Side-chain substitutions in an antibody Fv against a DUF960 protein

A surface that mixes exposed hydrocarbon with charged groups poses a double problem: a binder must cover the nonpolar parts without stripping water from polar atoms it cannot pair. The helices, strands and loops of this site, on a DUF960 domain-containing protein from Mycoplasmatota, form such a surface. All structures and binding outcomes here were computed, and none was measured.

Target sequence: MMKHKCTFSRSTRYLTRGISETVPLEIQIFMWSEIDKVVVAEQVDYLQVFEFKVKENHIEIEHRQEDPAYKKVHKVKKLNDYISLDQIKVFVIDDIDHSTMLLSSEY

Starting design: VH: QVQLVQSGAEVKKPGASVKVSCKASGYTSTSFPMHWVRQAPGQRLEWMGWILSAFDETRYSQKFQDRVTITRDTSTTTAYMELSSLRSEDTAVYYCALLLSRSPKNVDEIWGQGTMVTVSS VL: DIVMTQSPDSLAVSLGERATINCKSSQSIFNDRYSVIGLAWYQQKPGQPPNLLIYWVSTRASGVPDRFSGSGSGTDFTLTISSLQAEDVAVYYCHQNNLTDYTFGGGTKVEIK

Predicted starting complex, target first:
């Protein structure tokens, strides 16, 4: 599929109720902040993926995109609020004039 | 019951700096950003910035970004807002606030009592 | 940054009458297909911090009376007080957050006529 120029404009960002109810607010903010970094680098895909795995002593947040390929794993302190994130996958999709954060189950 | 308790009122001269503290008591602040908002007498609320509790990240409004520094002590649930190069228009009440919403049924929003900062020349 | 513009700046309403406050964003902050839930309304009385009334455009916060309702989409949002009470005299603010930037409207002072 032809890749369009993605901006993930900060003034036109939306999220679903599923994200609001499932993902702690600081994690939502962190995901947008990580996308901002990729956009500044000007090598950004329209689909950003965040995947969560709860480990014994920490939580891994994998941020990836397909084209150009990019993957970064963040280790975050395991907080009680974060345990429900295990194996959840979040999509952030740029639709040219806006972008939306949603659970993969909502796609 | 969760409370945000702010440091006391301050009087400053133009050109000085002020550092306001905000301590969260009765709760762990593990997943909520701490916001700072000010209000000059008779004026609108102005958002200044936030600091995350679980990540080493801050964000400032464009208006304040070159004069404000928001920090926190991750071990004590205390956040700090420092505003430098004070001017008379910085006279305002400064608030810290938490947005605590995990569910549509329960939206808890907690504001500090406010800290009056007076800049007189 | 998204600018939030409230109208009117002040409003005088007789007890028991309807009060309507408008808030307009400089850019769309609500998309009903995907729902951005960052539009809120606050009440502030003199000497007090703001108090949350409505979040996610139309959801009443805990303990907020049924006479308060919110509506809107796209760029245009409304707070309605269906039957004004004496305790509703306050300044009302709309507020948006896009999770990275937070913006308040200029406020609307509501008074008894």
């Amino acid at each position: 599929m032809m890749k369009h120029k993605c901006t993930f404009s900060r003034s036109t960002r939306y999220l679903t109720r599923g994200i609001s109810e499932t993902v702690p607010l600081e994690i939502q903010i962190f995901m947008w902040s990580e996308i901002d970094k990729v956009v500044v680098a000007e090598q950004v895909d329209y689909l950003q993926v965040f995947e969560f795995k709860v480990k014994e002593n920490h939580i891994e947040i994998e941020h990836r995109q397909e084209d150009p390929a990019y993957k970064k794993v963040h280790k975050v302190k395991k907080l009680n609020d974060y345990i429900s994130l295990d194996q959840i996958k979040v999509f952030v999709i740029d639709d040219i004039d806006h972008s939306t954060m949603l659970l993969s189950s909502e796609y | 019951q969760v409370q945000l308790v702010q440091s006391g009122a301050e009087v400053k001269k133009p050109g000085a700096s002020v550092k306001v503290s905000c301590k969260a008591s009765g709760y762990t602040s593990t997943s909520f950003p701490m916001h700072w908002v000010r209000q000059a007498p008779g004026q609108r609320l102005e958002w200044m910035g936030w600091i995350l509790s679980a990540f080493d990240e801050t964000r400032y409004s464009q208006k304040f970004q070159d004069r404000v520094t928001i920090t926190r002590d991750t071990s004590t649930t205390t956040a700090y807002m420092e505003l430098s190069s004070l001017r008379s228009e910085d006279t305002a009440v400064y608030y810290c606030a938490l947005l605590l919403s995990r569910s549509p049924k329960n939206v808890d929003e907690i504001w500090g009592q406010g800290t009056m900062v007076t800049v007189s020349s | 940054d998204i600018v939030m513009t409230q109208s009117p700046d002040s409003l005088a309403v007789s007890l028991g009458e309807r009060a309507t406050i408008n808030c307009k964003s400089s850019q769309s902050i609500f998309n009903d297909r995907y729902s951005v839930i960052g539009l809120a309304w606050y009440q502030q009385k003199p000497g007090q911090p703001p108090n949350l009334l409505i979040y996610w455009v139309s959801t009443r916060a805990s303990g907020v009376p049924d006479r308060f309702s919110g509506s809107g989409s796209g760029t245009d949002f409304t707070l309605t007080i269906s039957s004004l009470q004496a305790e509703d005299v306050a300044v009302y603010y709309c507020h948006q957050n896009n999770l990275t930037d937070y913006t308040f409207g200029g406020g609307t002072k509501v008074e008894i006529k």

The prefixes H: and L: mark the binder's heavy and light chains, each numbered sequentially; unprefixed residues belong to the target. Each variant was built on, and compared with, the best design so far.

Variant 1 was H:S53T/H:F55P/H:L99Y. H:Ser53 had hydrogen-bonded to Glu26, H:Phe55 had packed against Glu26, Ile27, Phe30 and Val76, and H:Leu99 had grazed Leu25. It was predicted to bind far worse and could not be placed reliably. Losing the phenyl ring was one plausible cause.

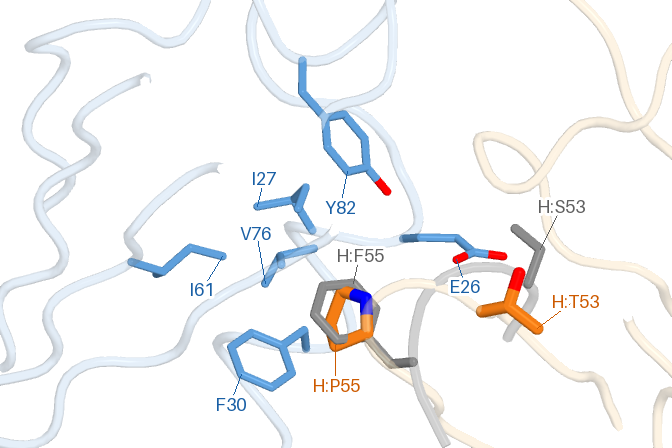
H:F55P and H:S53T overlaid on the earlier pose near Glu26, Ile27 and Phe30, with old side chains gray, new ones orange and target residues blue. These views use one predicted model apiece and draw its polar contacts as dashes; a bond that most other predictions lack is treated as absent in the text.

Variant 2 combined H:S31I/H:L52F/H:P104L. H:Ser31 had hydrogen-bonded to Asp81 and touched Tyr82, H:Leu52 had rested on Glu26 and Ile29, and H:Pro104 on Glu21. The modelled interaction became much weaker, with no dependable geometry. All three replacements were bulkier, so crowding may have contributed.

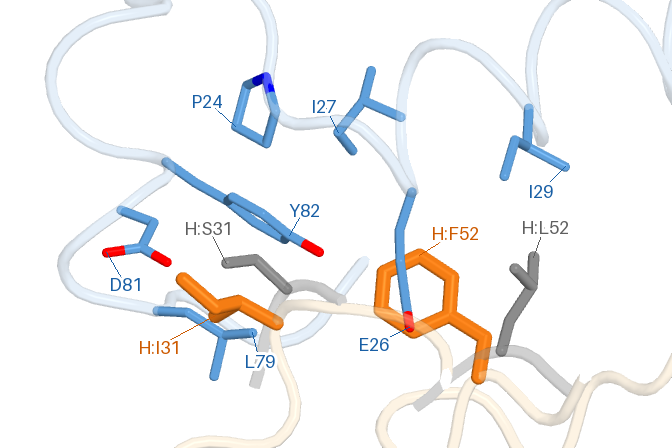
H:S31I and H:L52F overlaid on the earlier pose near Glu26, Ile29, Asp81 and Tyr82.

In variant 3, H:T30I/H:I51N/L:Y34F, the outgoing H:Thr30 had brushed Asp81, H:Ile51 had lacked a steady partner, and L:Tyr34 had lain against the target's Thr100. The set was computed to be strongly unfavorable. Its placement was uncertain, and the old contacts did not explain the loss.

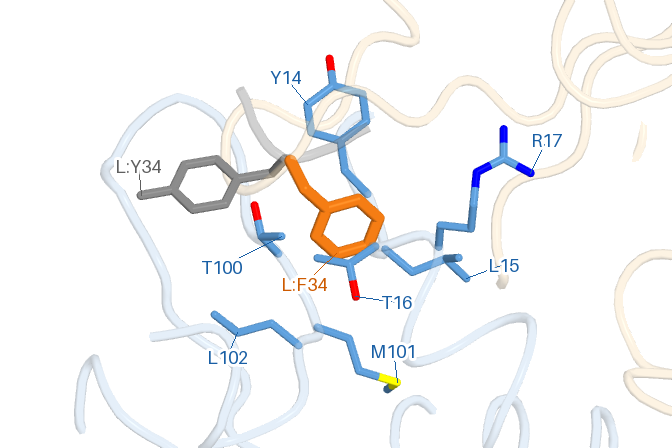
L:Y34F overlaid on the earlier pose near Leu15, Arg17 and Thr100.

Variant 4, H:F32Y, added a hydroxyl to a ring at the fringe of Glu26. It was predicted to bind better and was kept. The tyrosine stayed equally peripheral, leaving the gain unexplained.

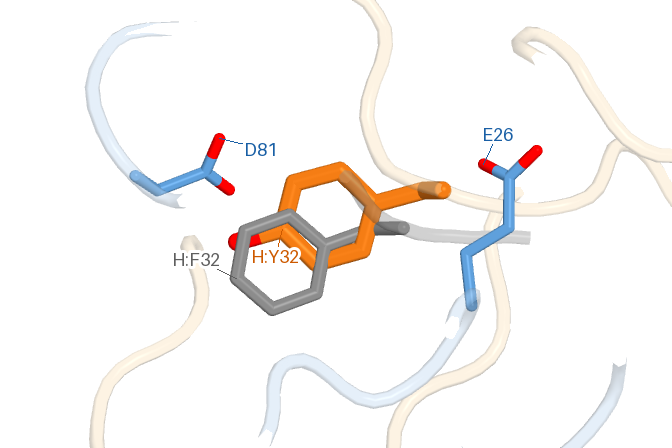
H:F32Y beside Glu26 and Asp81.

Variant 5 carried H:L52Y/H:F55H/H:E57D. H:Leu52 had covered Glu26 and Ile29, and H:Phe55 a patch including Ile27, Phe30, Ile61 and Val76. H:Glu57 had hydrogen-bonded to Ser33 and formed a salt bridge with Lys37, close to the like-charged Glu34. Predicted binding was far worse, and no convincing arrangement emerged. More polar rings may have suited the hydrophobic patch poorly, or the shorter aspartate may have missed its partners.

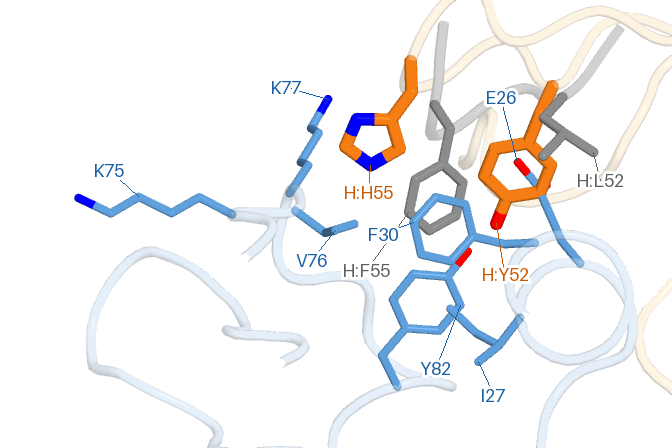
H:F55H and H:L52Y overlaid on the earlier pose near Glu26, Ile27, Phe30 and Val76.

Variant 6 was H:A54R/H:N106D/L:N31Q. H:Ala54 had touched Tyr82 and bonded to Glu26 through its backbone, H:Asn106 had had no regular partner, and L:Asn31 had packed on Tyr14. The modelled interaction grew weaker. Arginine kept the Glu26 bond, reached Leu79 and hydrogen-bonded to the Lys77 backbone, while L:Gln31 left Tyr14 and H:Asp106 stayed unengaged. That lost contact, or a charge beside nonpolar residues, may have outweighed the additions.

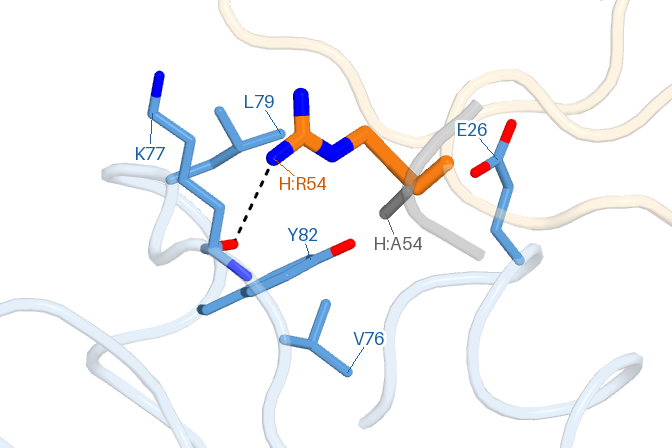
H:A54R near Glu26, Lys77, Leu79 and Tyr82.

Variant 7, L:S35Q, lengthened a residue that had skimmed Tyr14 and Leu15. This was computed to be highly unfavorable. The complex could not be modelled with confidence, and such faint original contacts offered no explanation.

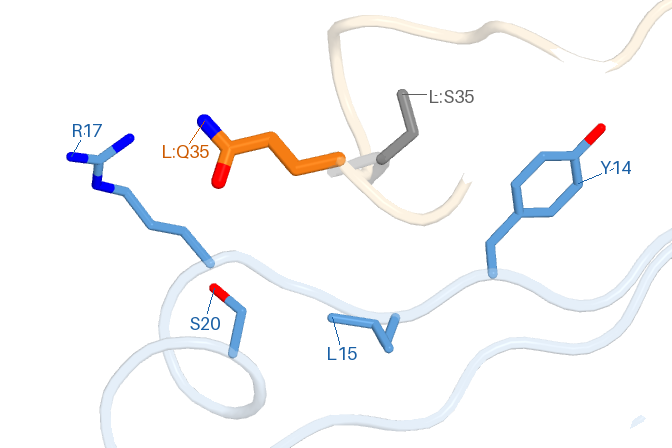
L:S35Q near Tyr14, Leu15, Arg17 and Ser20.

Variant 8 combined H:P33V/H:R59H/L:S35Q. H:Pro33 had packed on Glu26 and Ile29, H:Arg59 had pressed against the like-charged Arg10, and L:Ser35 had skimmed Tyr14 and Leu15. It was predicted to bind better, and all three were retained. Valine preserved the proline's contacts, histidine only brushed Arg10, and glutamine lightly met Arg17; H:Ser29 also gained hydrogen bonds to Asn80. Relief of charge repulsion may have helped. Since L:S35Q alone had fared badly, its effect apparently depended on the accompanying changes.

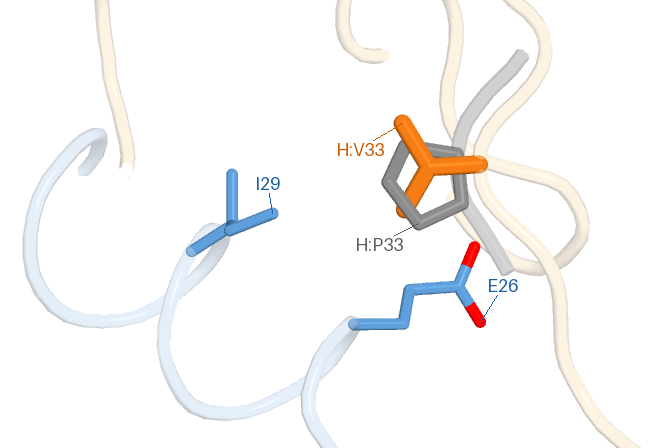
H:P33V beside Glu26 and Ile29.

Variant 9 introduced H:A54Y/H:D108I/L:L99Y. H:Ala54 had contacted Glu26 and Tyr82, H:Asp108 had made no lasting contact, and L:Leu99 had rested on Leu15 and Trp32. The modelled interaction strengthened, and the set was carried forward. H:Tyr54 spread over Val76, Lys77, Leu79 and Tyr82 and bonded to the Lys77 backbone. L:Tyr99 kept the leucine's partners, and H:Ile108 remained unengaged. H:Ser31 gained hydrogen bonds to Glu26 and Tyr82, while the Asn80 bonds disappeared. Arginine had also reached the Lys77 backbone, so broader packing at position 54 seemed a likelier contributor than that bond.

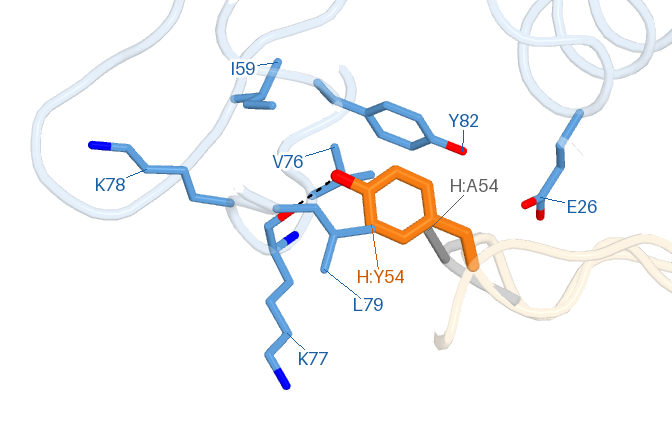
H:A54Y among Glu26, Val76, Lys77, Leu79 and Tyr82.

Variant 10 was H:K105R/L:F30P/L:I37D. H:Lys105 had grazed Leu25, L:Phe30 had grazed Tyr14, and L:Ile37 had lacked a consistent partner. The combination was computed to be favorable and became the best design so far. Arginine and proline stayed marginal, while aspartate met Ser11. Nearby, L:Asp32 hydrogen-bonded to Tyr14 and L:Tyr34 paired backbones with Leu15, although a few other packing contacts lapsed. This suggested a resettling of the first light-chain loop, attributable to no single substitution.

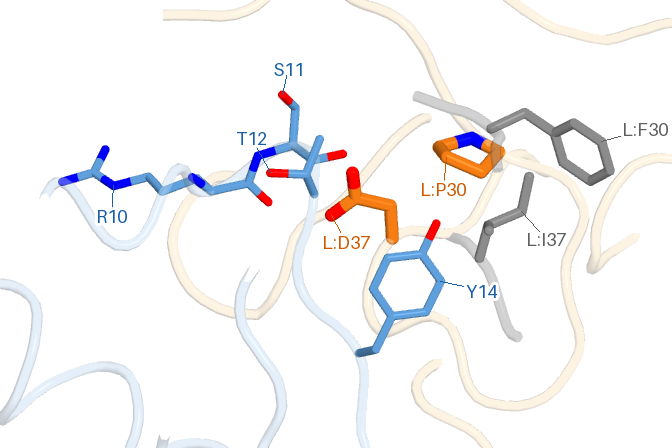
L:I37D and L:F30P near Arg10, Ser11 and Tyr14, with the old binder overlaid on the new pose.

Variant 11, L:V36T, altered a valine that had paired backbones with Arg13 and packed on Arg13, Tyr14 and Trp32. Predicted binding was about the same, and valine was retained. Threonine held no steady contact, and the bond from L:Asp32 to Tyr14 vanished, suggesting that these contacts contributed little.

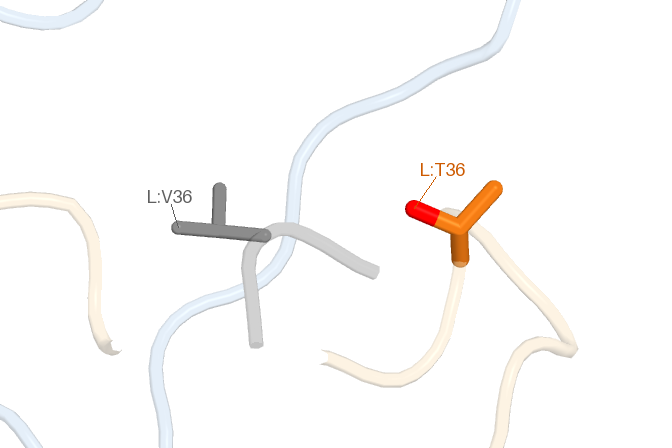
L:V36T with the old binder overlaid on the new pose and no target residue near enough to draw.

Variant 12 carried H:S31P/H:L52N/L:R33E. H:Ser31 had hydrogen-bonded to Glu26 and Tyr82, H:Leu52 had covered Glu26, Ile29 and Phe30, and L:Arg33 had sat near the like-charged Arg17. The modelled interaction weakened sharply, leaving the binding mode unresolved. Any benefit of reversing the charge was perhaps overwhelmed by losing the serine's hydroxyl or the leucine's hydrophobic fit.

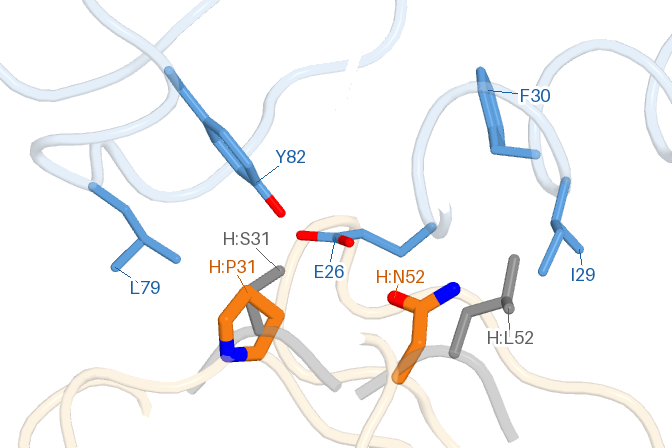
H:S31P and H:L52N near Glu26, Ile29, Phe30 and Tyr82.

Variant 13, H:Y54W, enlarged a ring that had lain against Ile27, Val76, Lys77, Leu79 and Tyr82. It was predicted to bind better and was adopted. Tryptophan kept those partners and the bonds to Glu26 and the Lys77 backbone, and additionally reached Ile59. The indole probably filled this largely nonpolar region more fully, despite a few lost light-chain contacts at Tyr14 and Arg10.

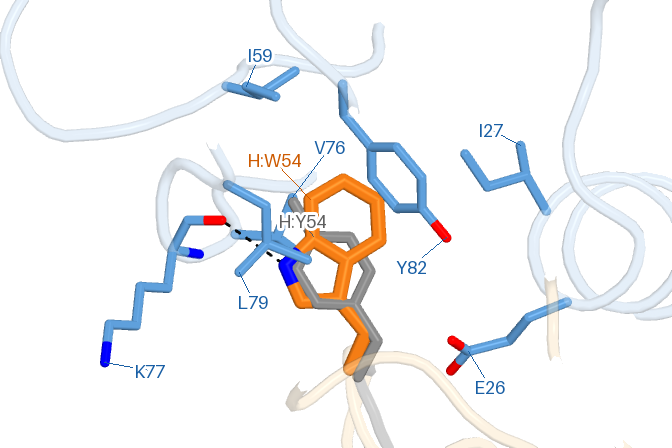
H:Y54W among Ile27, Ile59, Val76, Lys77, Leu79 and Tyr82.

Variant 14, H:S31R, replaced the serine bonded to Glu26 and Tyr82. The change was computed to be very unfavorable. The binder took a different pose, with arginine forming salt bridges to Asp45 and Glu66 and packing on Tyr46 and Leu47. The original site probably needed a small hydrogen-bonding residue, consistent with the isoleucine and proline variants.

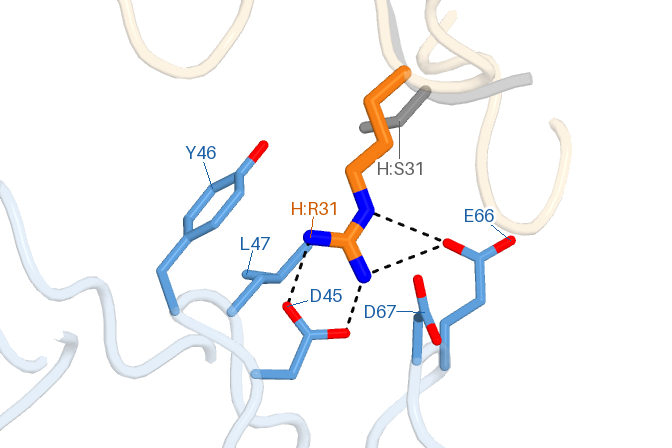
H:S31R near Asp45, Tyr46, Leu47 and Glu66, with the old binder overlaid on the new pose.

Variant 15 combined H:N106D/L:D37S/L:Y102K. H:Asn106 had packed on Leu25, L:Asp37 on Ser11, and L:Tyr102 had brushed Ile29. It was predicted to bind far worse, without a trustworthy placement. New charges beside Leu25 and Ile29 may have been costly to bury.

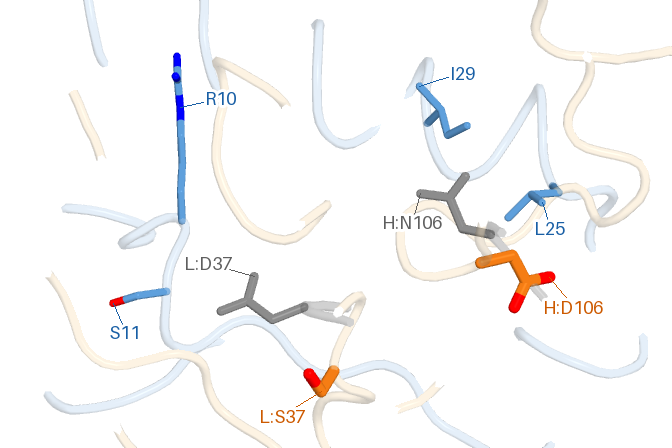
H:N106D and L:D37S overlaid on the earlier pose near Ser11, Leu25 and Ile29.

Variant 16, L:Y34F, removed the hydroxyl from a residue that had paired backbones with Leu15 and packed on Leu15, Thr16, Arg17 and Ser20. The modelled interaction was essentially unchanged, and tyrosine stayed. Only the Ser20 contact was lost, so the hydroxyl appeared dispensable in this setting.

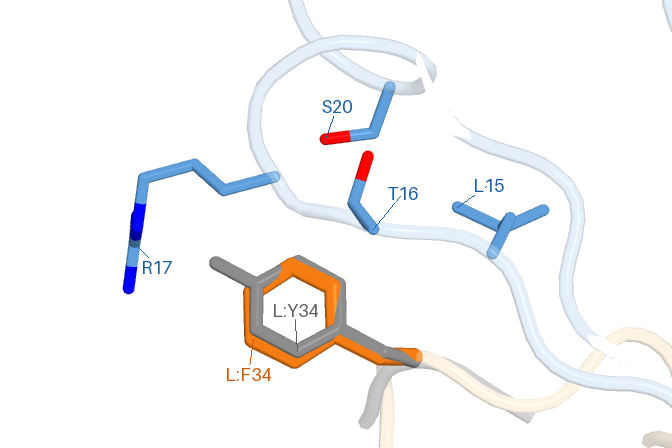
L:Y34F beside Leu15, Thr16, Arg17 and Ser20.

The best design overall was variant 13, which had a confidently modelled interface and was predicted to bind far better than the start. It carried H:F32Y/H:P33V/H:A54W/H:R59H/H:K105R/H:D108I and L:F30P/L:S35Q/L:I37D/L:L99Y.

Final design: VH: QVQLVQSGAEVKKPGASVKVSCKASGYTSTSYVMHWVRQAPGQRLEWMGWILSWFDETHYSQKFQDRVTITRDTSTTTAYMELSSLRSEDTAVYYCALLLSRSPRNVIEIWGQGTMVTVSS VL: DIVMTQSPDSLAVSLGERATINCKSSQSIPNDRYQVDGLAWYQQKPGQPPNLLIYWVSTRASGVPDRFSGSGSGTDFTLTISSLQAEDVAVYYCHQNNYTDYTFGGGTKVEIK

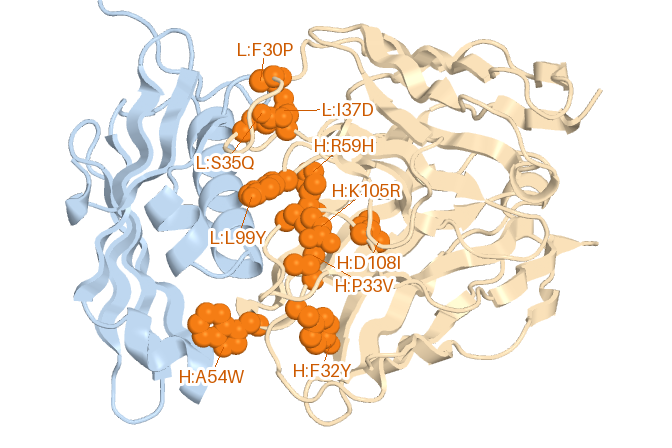
The final complex, with the target pale blue, the binder pale orange and side chains differing from the start as orange spheres.

Overall, the predictions favored hydrophobic coverage around a well hydrogen-bonded Glu26. A large aromatic at heavy position 54, best as tryptophan, covered Ile27, Ile59, Val76, Leu79 and Tyr82, with H:Leu52 and H:Phe55 on the adjoining patch around Phe30. Glu26 was held by the small, polar H:Ser31 and the backbones of heavy residues 32, 53 and 54, while H:Glu57 paired with Ser33 and Lys37. On the light chain, L:Tyr99 spanned Leu15, Leu25, Ile29 and Trp32, either tyrosine or phenylalanine served at position 34, and L:Asp101 formed a salt bridge with Arg10. The predictions most clearly disfavored arginine at heavy position 31. With less certainty, because the substitutions came in groups, they also argued against replacing H:Leu52 or H:Phe55, adding charges beside nonpolar patches, and facing Arg10 with another arginine.